The target is a cyclic-phosphate processing Receiver domain-containing protein from a marine sediment metagenome.

Target sequence: MLKIYLDDIRTPPDSSWLVVRSVEDFKERILSASVPISALSFDHDLGDKVPDGYDATKWFVEYAMDNEEIAQNLKIVIAHSDNTPGRENIAAYFESARAHSVFNDDLIIERSPAMLNNRASK

Starting nanobody, numbered sequentially along the chain: DVQLVESGGGLVQPGGSLRLSCAASGDINNDTFFGWYRQAPGKQRELVATILGGRSTKYADSVKGRFTISRDNAKNTVYLQMNSLRPEDTAVYYCNAVVLRDDGRIVEYWGQGTLVTVSS

The two are predicted to dock like this:
């Protein structure tokens, strides 16, 4: 099972996460994955004048609509951004998709700002 | 602040076609999920089709290949083209919108429904 952590600078809470540093890298890893993807964690701000975590979210949801196995394998999404509007938009987009049966009804969607979690991991 | 008005229901013979329309007004954006649900007598409401962004669609297995959902973004109108209709398609069809607000709230809207009857 694959867990993907999208963040341009932070390290994930533990070594079980595969880190991607851009939306382009995120897409590449999703498209090339040879094992089920069970968890995604999103930052929003990924650098100046580049696609952000909300862009990655929109792309992933559309991809999951076209690829039912991807949608069925996903168990948890975490919006870990410290950017409150960005975090809320990411989480709410997944909640909207779940409400429209793109994902399983039991998909866990968490709002877990990294600054609160970084104390525990450091 | 969002209203959904369905039209296009009616009586049709098996093998026939109907096109349902859902006119949306109010604060609709490109991130809104639209869907068609149906409820037959004595059954639970079920998703028939959903559309996101005017491109990405998903269908219930029972309607794949026969039904097509589409969106006219200029008119904020969602359509359900129903071909090769069967008696088991008889139901009240409801338009649904799931709208993401600027403050991150999700608000769900339903139309009043339009009856489709497929009978010989």
């Amino acid at each position: 099972m694959l867990k993907i952590y999208l963040d341009d600078i932070r390290t994930p809470p533990d070594s079980s996460w595969l880190v991607v540093r851009s939306v382009e890298d995120f897409k590449e890893r999703i498209l090339s994955a040879s094992v089920p993807i069970s968890a995604l964690s999103f930052d929003h701000d990924l650098g100046d004048k580049v696609p952000d975590g909300y862009d990655a979210t929109k792309w992933f949801v559309e991809y999951a609509m076209d690829n039912e196995e991807i949608a069925q394998n996903l168990k948890i999404v975490i919006a870990h951004s410290d950017n409150t509007p960005g975090r809320e938009n990411i989480a709410a987009y997944f909640e909207s998709a779940r409400a429209h049966s793109v994902f399983n009804d039991d998909l866990i969607i968490e709002r877990s700002p990294a600054m609160l979690n970084n104390r525990a991991s450091k | 602040d969002v209203q959904l008005v369905e039209s296009g229901g009616g009586l049709v013979q098996p093998g026939g076609s109907l096109r349902l329309s859902c006119a949306a007004s109010g604060d609709i954006n490109n991130d809104t999920f639209f869907g068609w649900y149906r409820q037959a007598p004595g059954k639970q409401r079920e998703l028939v089709a959903t559309i996101l962004g005017g491109r990405s669609t998903k269908y219930a297995d029972s309607v794949k290949g026969r039904f097509t959902i589409s969106r006219d973004n200029a008119k904020n109108t969602v359509y359900l083209q129903m071909n090769s209709l069967r008696p088991e398609d008889t139901a009240v069809y409801y338009c649904n919108a799931v709208v993401l607000r600027d403050d991150g709230r999700i608000v769900e809207y339903w139309g009043q429904g339009t009856l489709v009857t497929v009978s010989s």

Every structure and every effect on binding below is a prediction model's plausible estimate, and none has been measured.

## Step 1: Two positions in CDR3

What does L100Y/I106L do to the starting design? It makes the nanobody less likely to bind, by the model. In CDR3, Leu100 and Ile106 both rest against the target's helical Ala92, and Ile106 also reaches Glu95. A bulkier ring or a differently branched chain could upset that fit, but the variant has no reliable pose to inspect. The starting sequence remains the working design.

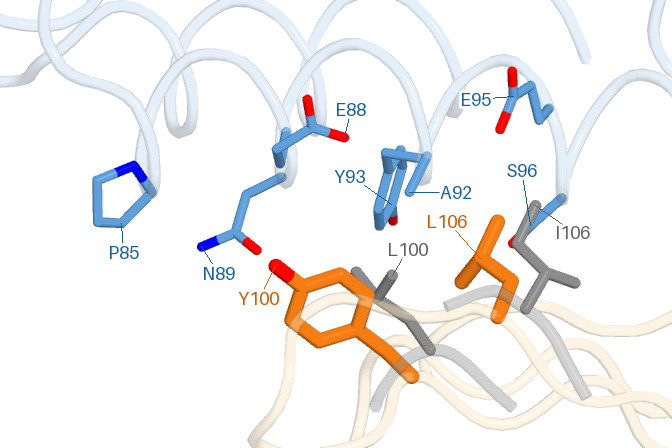
L100Y/I106L laid onto the earlier pose near target Ala92 and Glu95, with old side chains gray, new ones orange and target residues blue. Only one of the repeated predictions is pictured each time, with dashes for its possible hydrogen bonds; the description keeps to bonds found in a majority of the models.

## Step 2: Leucine and threonine

How does G35L/S56T fare? The model finds it much less likely to bind. Gly35 in CDR1 grazes the target's His100, while Ser56 in CDR2 lies against its Met65. Adding bulk at the glycine may crowd the interface, though the model cannot place the variant with confidence. Both substitutions are dropped.

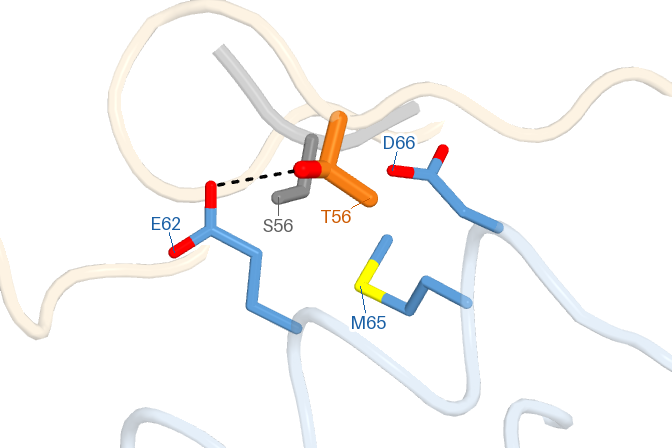
S56T beside target Glu62, Met65 and Asp66.

## Step 3: Leucine and tryptophan

What about F34L/T57W? Predicted binding becomes far less likely, and the pair is discarded. Phe34 in CDR1 only brushes the target's His100, and Thr57 in CDR2 only brushes its Met65. Such faint contacts do not explain the loss, and no dependable pose emerges. These residues may help shape the nanobody's own loops.

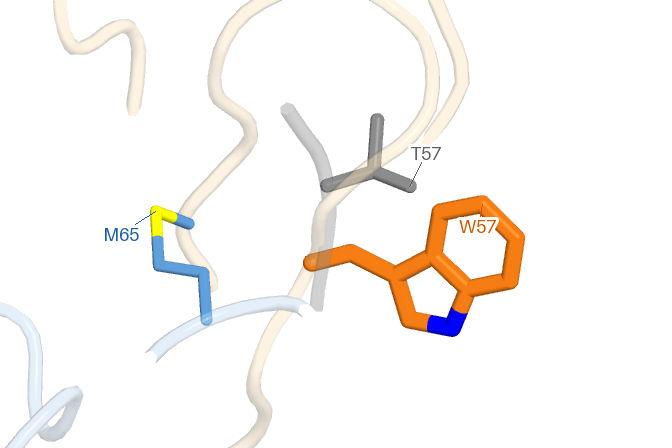
T57W beside target Met65.

## Step 4: Asparagine and leucine

Where does F33N/S56L take the design? It ends up much less likely to bind, by the model, so neither is kept. The ring of Phe33 in CDR1 covers the target's Val61, Ser96, Ala97 and His100, a partly hydrophobic patch that a small, polar asparagine would probably fill poorly. The Ser56 contact with target Met65 is altered too, and the uncertain pose leaves the two effects entangled.

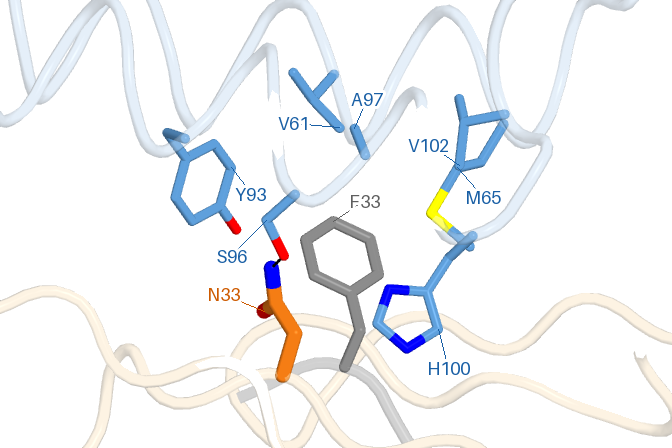
F33N among target Val61, Ser96, Ala97 and His100.

## Step 5: Across CDR2 and CDR3

What comes of G54N/R101F/I106L? The model rates it less likely to bind. Neither Gly54 nor Arg101 had a steady partner. Now Asn54 hydrogen-bonds to the target's Glu62, and Phe101 skims its Asn89. Leu106 keeps the contact with target Ala92 but gives up Glu95.

Elsewhere, framework Leu47 settles against the target's His100, while the binder's Thr50 loses its hydrogen bond to that histidine. The contacts offer no clear cause for the decline, and the working design stays put.

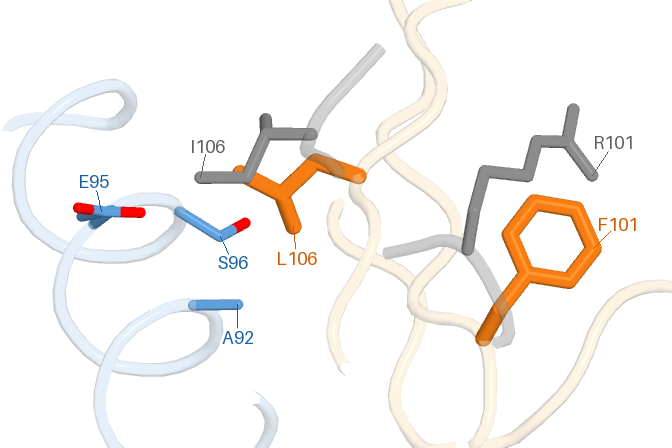
I106L and R101F, shown with target Ala92, Glu95 and Ser96.

## Step 6: A pair of charges

How does the model respond to L52D/G104K? It judges binding far less likely. Leu52 in CDR2 leans on the target's Met65 and Tyr93, nonpolar company that would offer little to a charged aspartate. Gly104 in CDR3 lightly touches target Glu88 and Ala92, and a lysine there could also disturb the loop. No convincing pose results, and the pair is set aside.

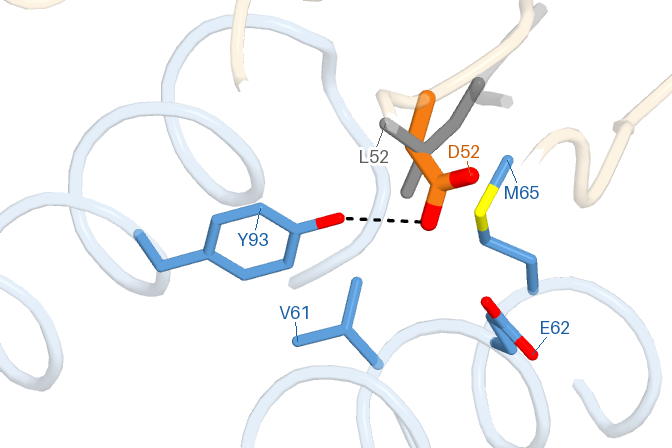
L52D near target Val61, Glu62, Met65 and Tyr93.

## Step 7: Three larger side chains

What happens with G35S/V98R/L100W? The nanobody becomes much less likely to bind in the prediction, and all three are rejected. Val98 in CDR3 fits against the target's Ser96 and His100, with Leu100 on target Ala92 and Gly35 at the edge of the histidine. Crowding along this helix is plausible, though the model finds no firm arrangement to confirm it.

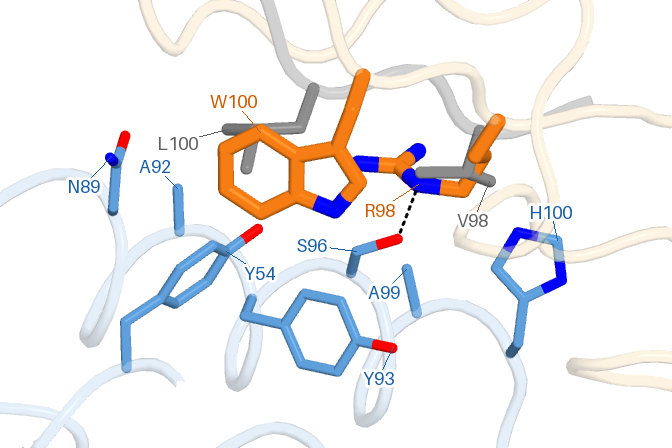
L100W and V98R along target Ala92, Tyr93, Ser96 and His100.

## Step 8: Two glycines and a leucine

And G35L/L100K/G104Y? By the model, this variant is far less likely to bind. The binder's Leu100 trades a hydrophobic contact on target Ala92 for a positive charge. Gly35 and Gly104, both only just touching the target, gain large side chains that may cost room or backbone freedom. The pose is too uncertain to say which matters, and nothing carries forward.

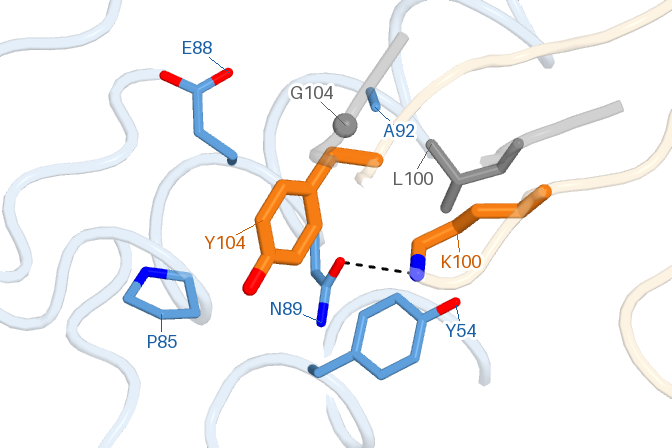
L100K and G104Y near target Tyr54, Glu88, Asn89 and Ala92.

## Step 9: Arginines and a glycine

What is the effect of K58R/N96G/G104R? Binding is less likely, according to the model. The binder's Asn96 in CDR3 hydrogen-bonds to the target's His100, and glycine has no side chain to do that job. The arginines replace light contacts: CDR2's Lys58 with target Met65, Ser101 and Val102, and Gly104 with target Glu88 and Ala92. The missing bond is a reasonable suspect, though the pose is unresolved. The working design is unchanged.

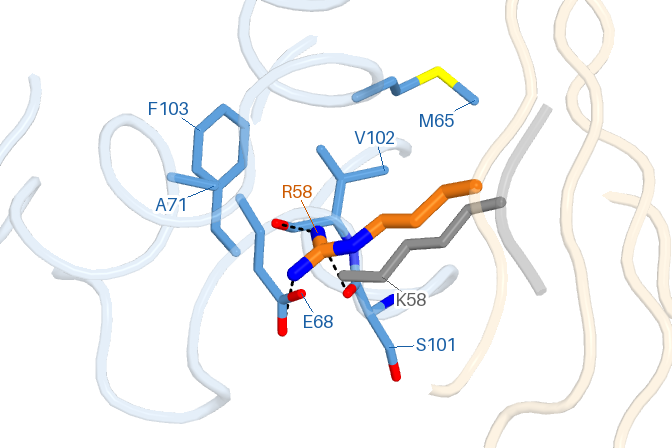
K58R in the binder, near target Met65, Ser101 and Val102.

## Step 10: Two positions in CDR1

How does D31V/F33H compare? It is predicted to be much less likely to bind, and is dropped. Asp31 hydrogen-bonds to the target's Tyr54 and rests on its Tyr93, and a valine side chain cannot make that bond. Histidine keeps a ring at binder position 33, but a smaller, more polar one that may suit the patch around target Val61 and Ala97 less well. The model offers no trustworthy pose.

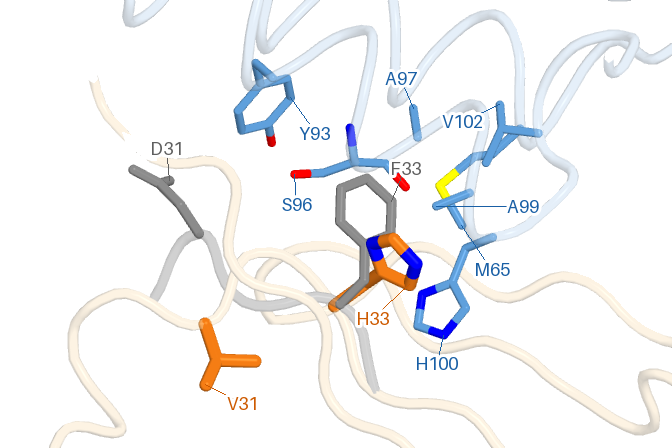
F33H and D31V laid onto the earlier pose, with target Met65, Tyr93, Ala97 and His100.

## Step 11: Aspartate and serine

What does N96D/R105S bring? The nanobody is now much more likely to bind, by the model, and this becomes the working design. The binder's Asp96 keeps asparagine's hydrogen bond to target His100, and a carboxylate may be the better partner, especially if the histidine carries some positive charge. Arg105 had no steady contact, whereas Ser105 makes a backbone hydrogen bond with target Asn89.

The interface shifts as well. Asp31 leaves the target's Tyr54 and Tyr93 for a salt bridge with its Lys58. Phe33 exchanges target Ser96 for Val102, and Leu47 meets target His100. Either substitution, or both, could drive the gain.

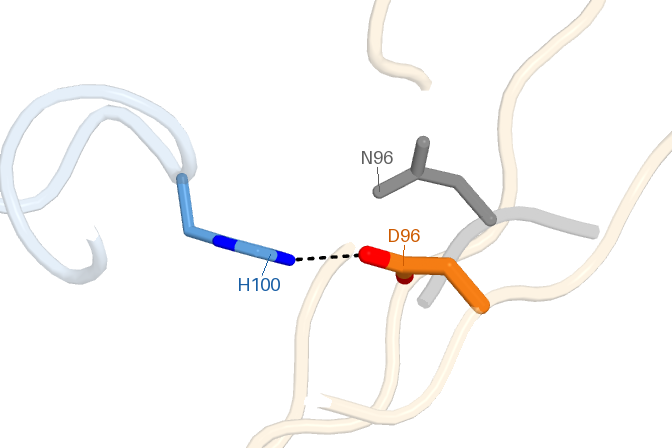
N96D beside target His100.

## Step 12: One change in each loop

What follows from D31I/G54N/I106L? The model finds the result more likely to bind, so all three are kept. Ile31 gives up the salt bridge to target Lys58 and finds no lasting partner. Asn54 lies against target Glu62, where glycine made no steady contact. Leu106 stays on target Tyr93 but leaves Ala92. Phe33 also loses target Val61 and Tyr93, and Leu100 loses Tyr93.

These mostly lost contacts do not explain the improvement. G54N and I106L were both in the unsuccessful step 5, so their company and background appear to matter.

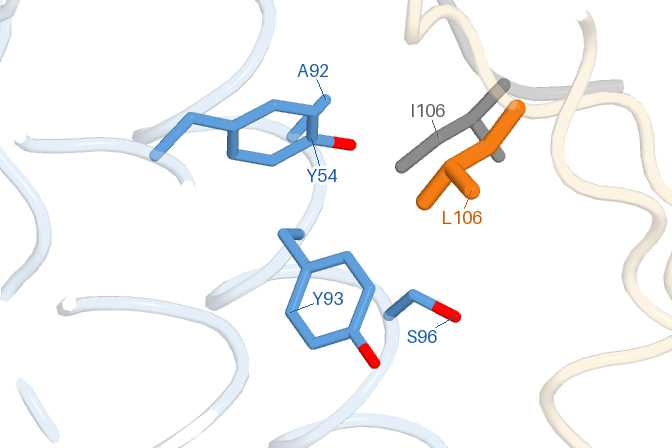
I106L near target Tyr54, Ala92, Tyr93 and Ser96.

## Step 13: Phenylalanine and glutamate

How does N29F/L100E turn out? Predicted binding is more likely, and the pair joins the working design. The binder's Leu100, by now resting on target Tyr54, gives way to a glutamate that forms a salt bridge with target Lys58, the lysine Asp31 once paired with. Phe33 regains target Ser96, and Leu106 regains Ala92.

Position 29 in CDR1 has no steady target contact before or after. That makes the charge pair the likelier explanation, although an indirect effect of Phe29 remains possible.

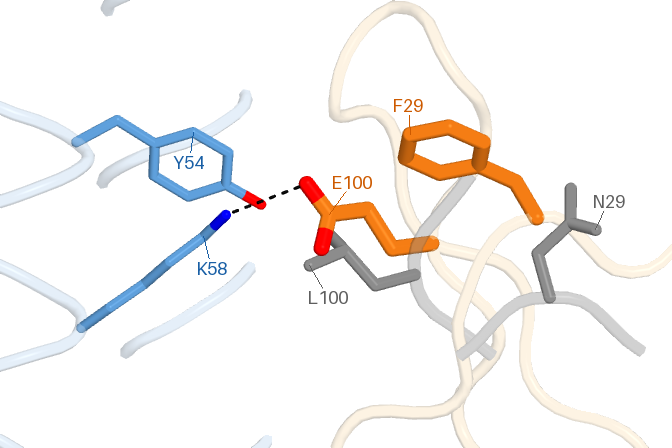
L100E and N29F, shown with target Tyr54 and Lys58.

## Step 14: Valine, aspartate and threonine

What does F33V/G35D/S105T do? It leaves the design far less likely to bind, by the model, and is discarded. Phe33 now spans the target's Met65, Ser96, Ala97, His100 and Val102, probably too wide an area for valine. Aspartate adds bulk and charge where Gly35 skirts that histidine, and threonine adds a branch where Ser105 now just reaches target Asn89. The model settles on no clear pose.

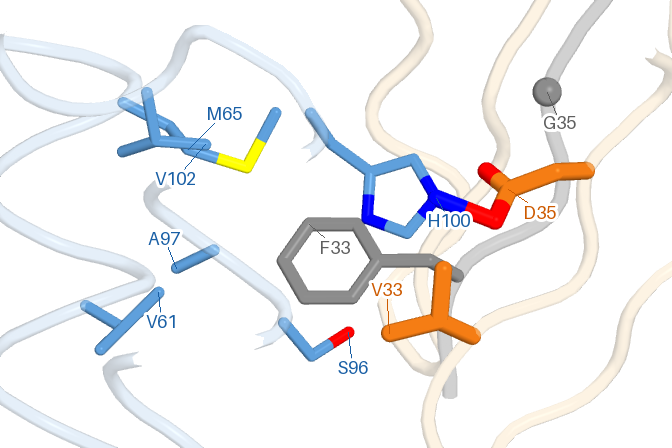
F33V and G35D near target Met65, Ala97, His100 and Val102.

## Step 15: Tryptophan and glutamine

Where does S56W/E100Q land? The model considers it less likely to bind. Trp56 keeps serine's contact with target Met65 and its hydrogen bond to Asp66, and spreads onto Glu62, which the binder's Leu52 and Asn54 no longer touch. Neutral Gln100 loses the salt bridge to target Lys58, instead lying against target Tyr54 and hydrogen-bonding to it. The backbone bond with target Asn89 passes from Asp103 to Gly104.

The lost charge pair, the displaced CDR2 neighbours or both may outweigh the new contacts. Ser56 and Glu100 stay.

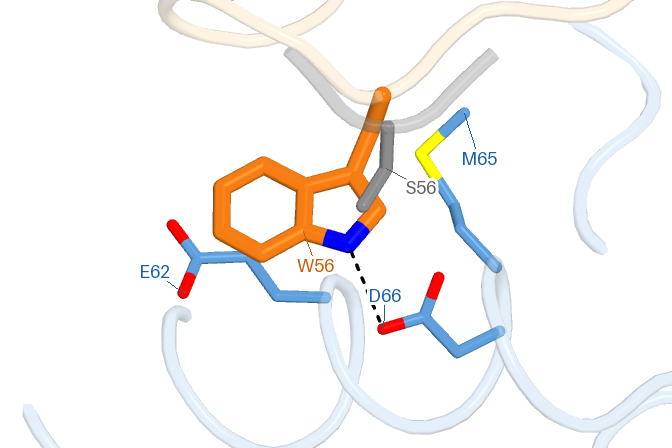
S56W against target Glu62, Met65 and Asp66.

## Step 16: Glutamate and glycine

What is the result of G35E/D103G? Binding becomes much less likely in the model, and neither is adopted. Glutamate puts a long, charged chain at Gly35, next to target His100. Asp103 in CDR3 makes a backbone hydrogen bond with target Asn89, which glycine could in principle keep, though it may loosen the loop. With no secure pose, both explanations are tentative.

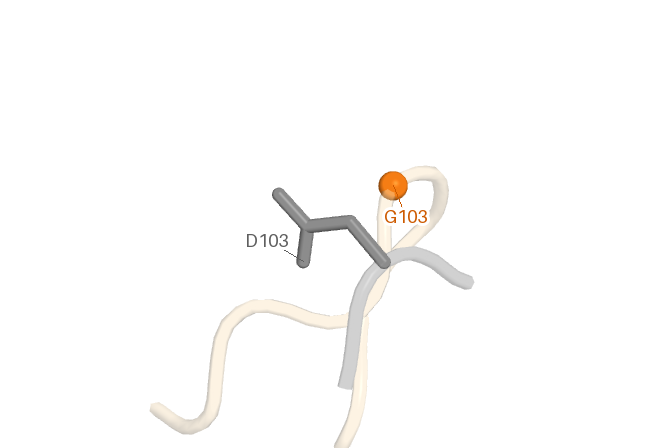
D103G laid onto the earlier pose, with no target residue near enough to be drawn.

## What this target wants

The best design is the one from step 13, carrying N29F/D31I/G54N/N96D/L100E/R105S/I106L. It has a confidently modelled interface and is predicted to be far more likely to bind than the start.

Final sequence: DVQLVESGGGLVQPGGSLRLSCAASGDIFNITFFGWYRQAPGKQRELVATILGNRSTKYADSVKGRFTISRDNAKNTVYLQMNSLRPEDTAVYYCDAVVERDDGSLVEYWGQGTLVTVSS

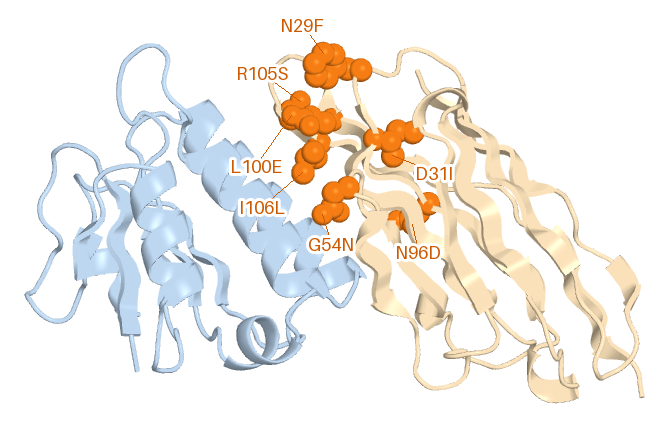
The final complex, with the target pale blue, the binder pale orange and side chains that differ from the start as orange spheres.

Every step changed several residues, so these preferences are inferences. The predictions favor a large hydrophobic ring at binder position 33, covering the target's Met65, Ala97, His100 and Val102. They favor acids at two CDR3 positions: Asp96 to hydrogen-bond with the target's His100, and Glu100 to pair with its Lys58. The binder's Leu47 and Thr50 also flank that histidine.

In CDR2, the favored design sets hydrophobic Leu52 on target Met65 and Glu62, polar Asn54 beside Glu62, and a small Ser56 bonded to Asp66, while its own Lys58 rests on target Ser101 and Val102. Along the target's Ala92, Tyr93 and Ser96, it uses the modest side chains of Thr32, Val98 and Leu106. Asp103 and Gly104 add backbone hydrogen bonds with target Asn89 and Tyr54, respectively.

The predictions argue against shrinking Phe33, giving Gly35 or Gly104 a side chain, or enlarging Ser56, since every variant that did so ranked lower. With thinner evidence, they also discourage a charge at binder position 52, glycine at 96, and an aromatic or positive side chain at 100.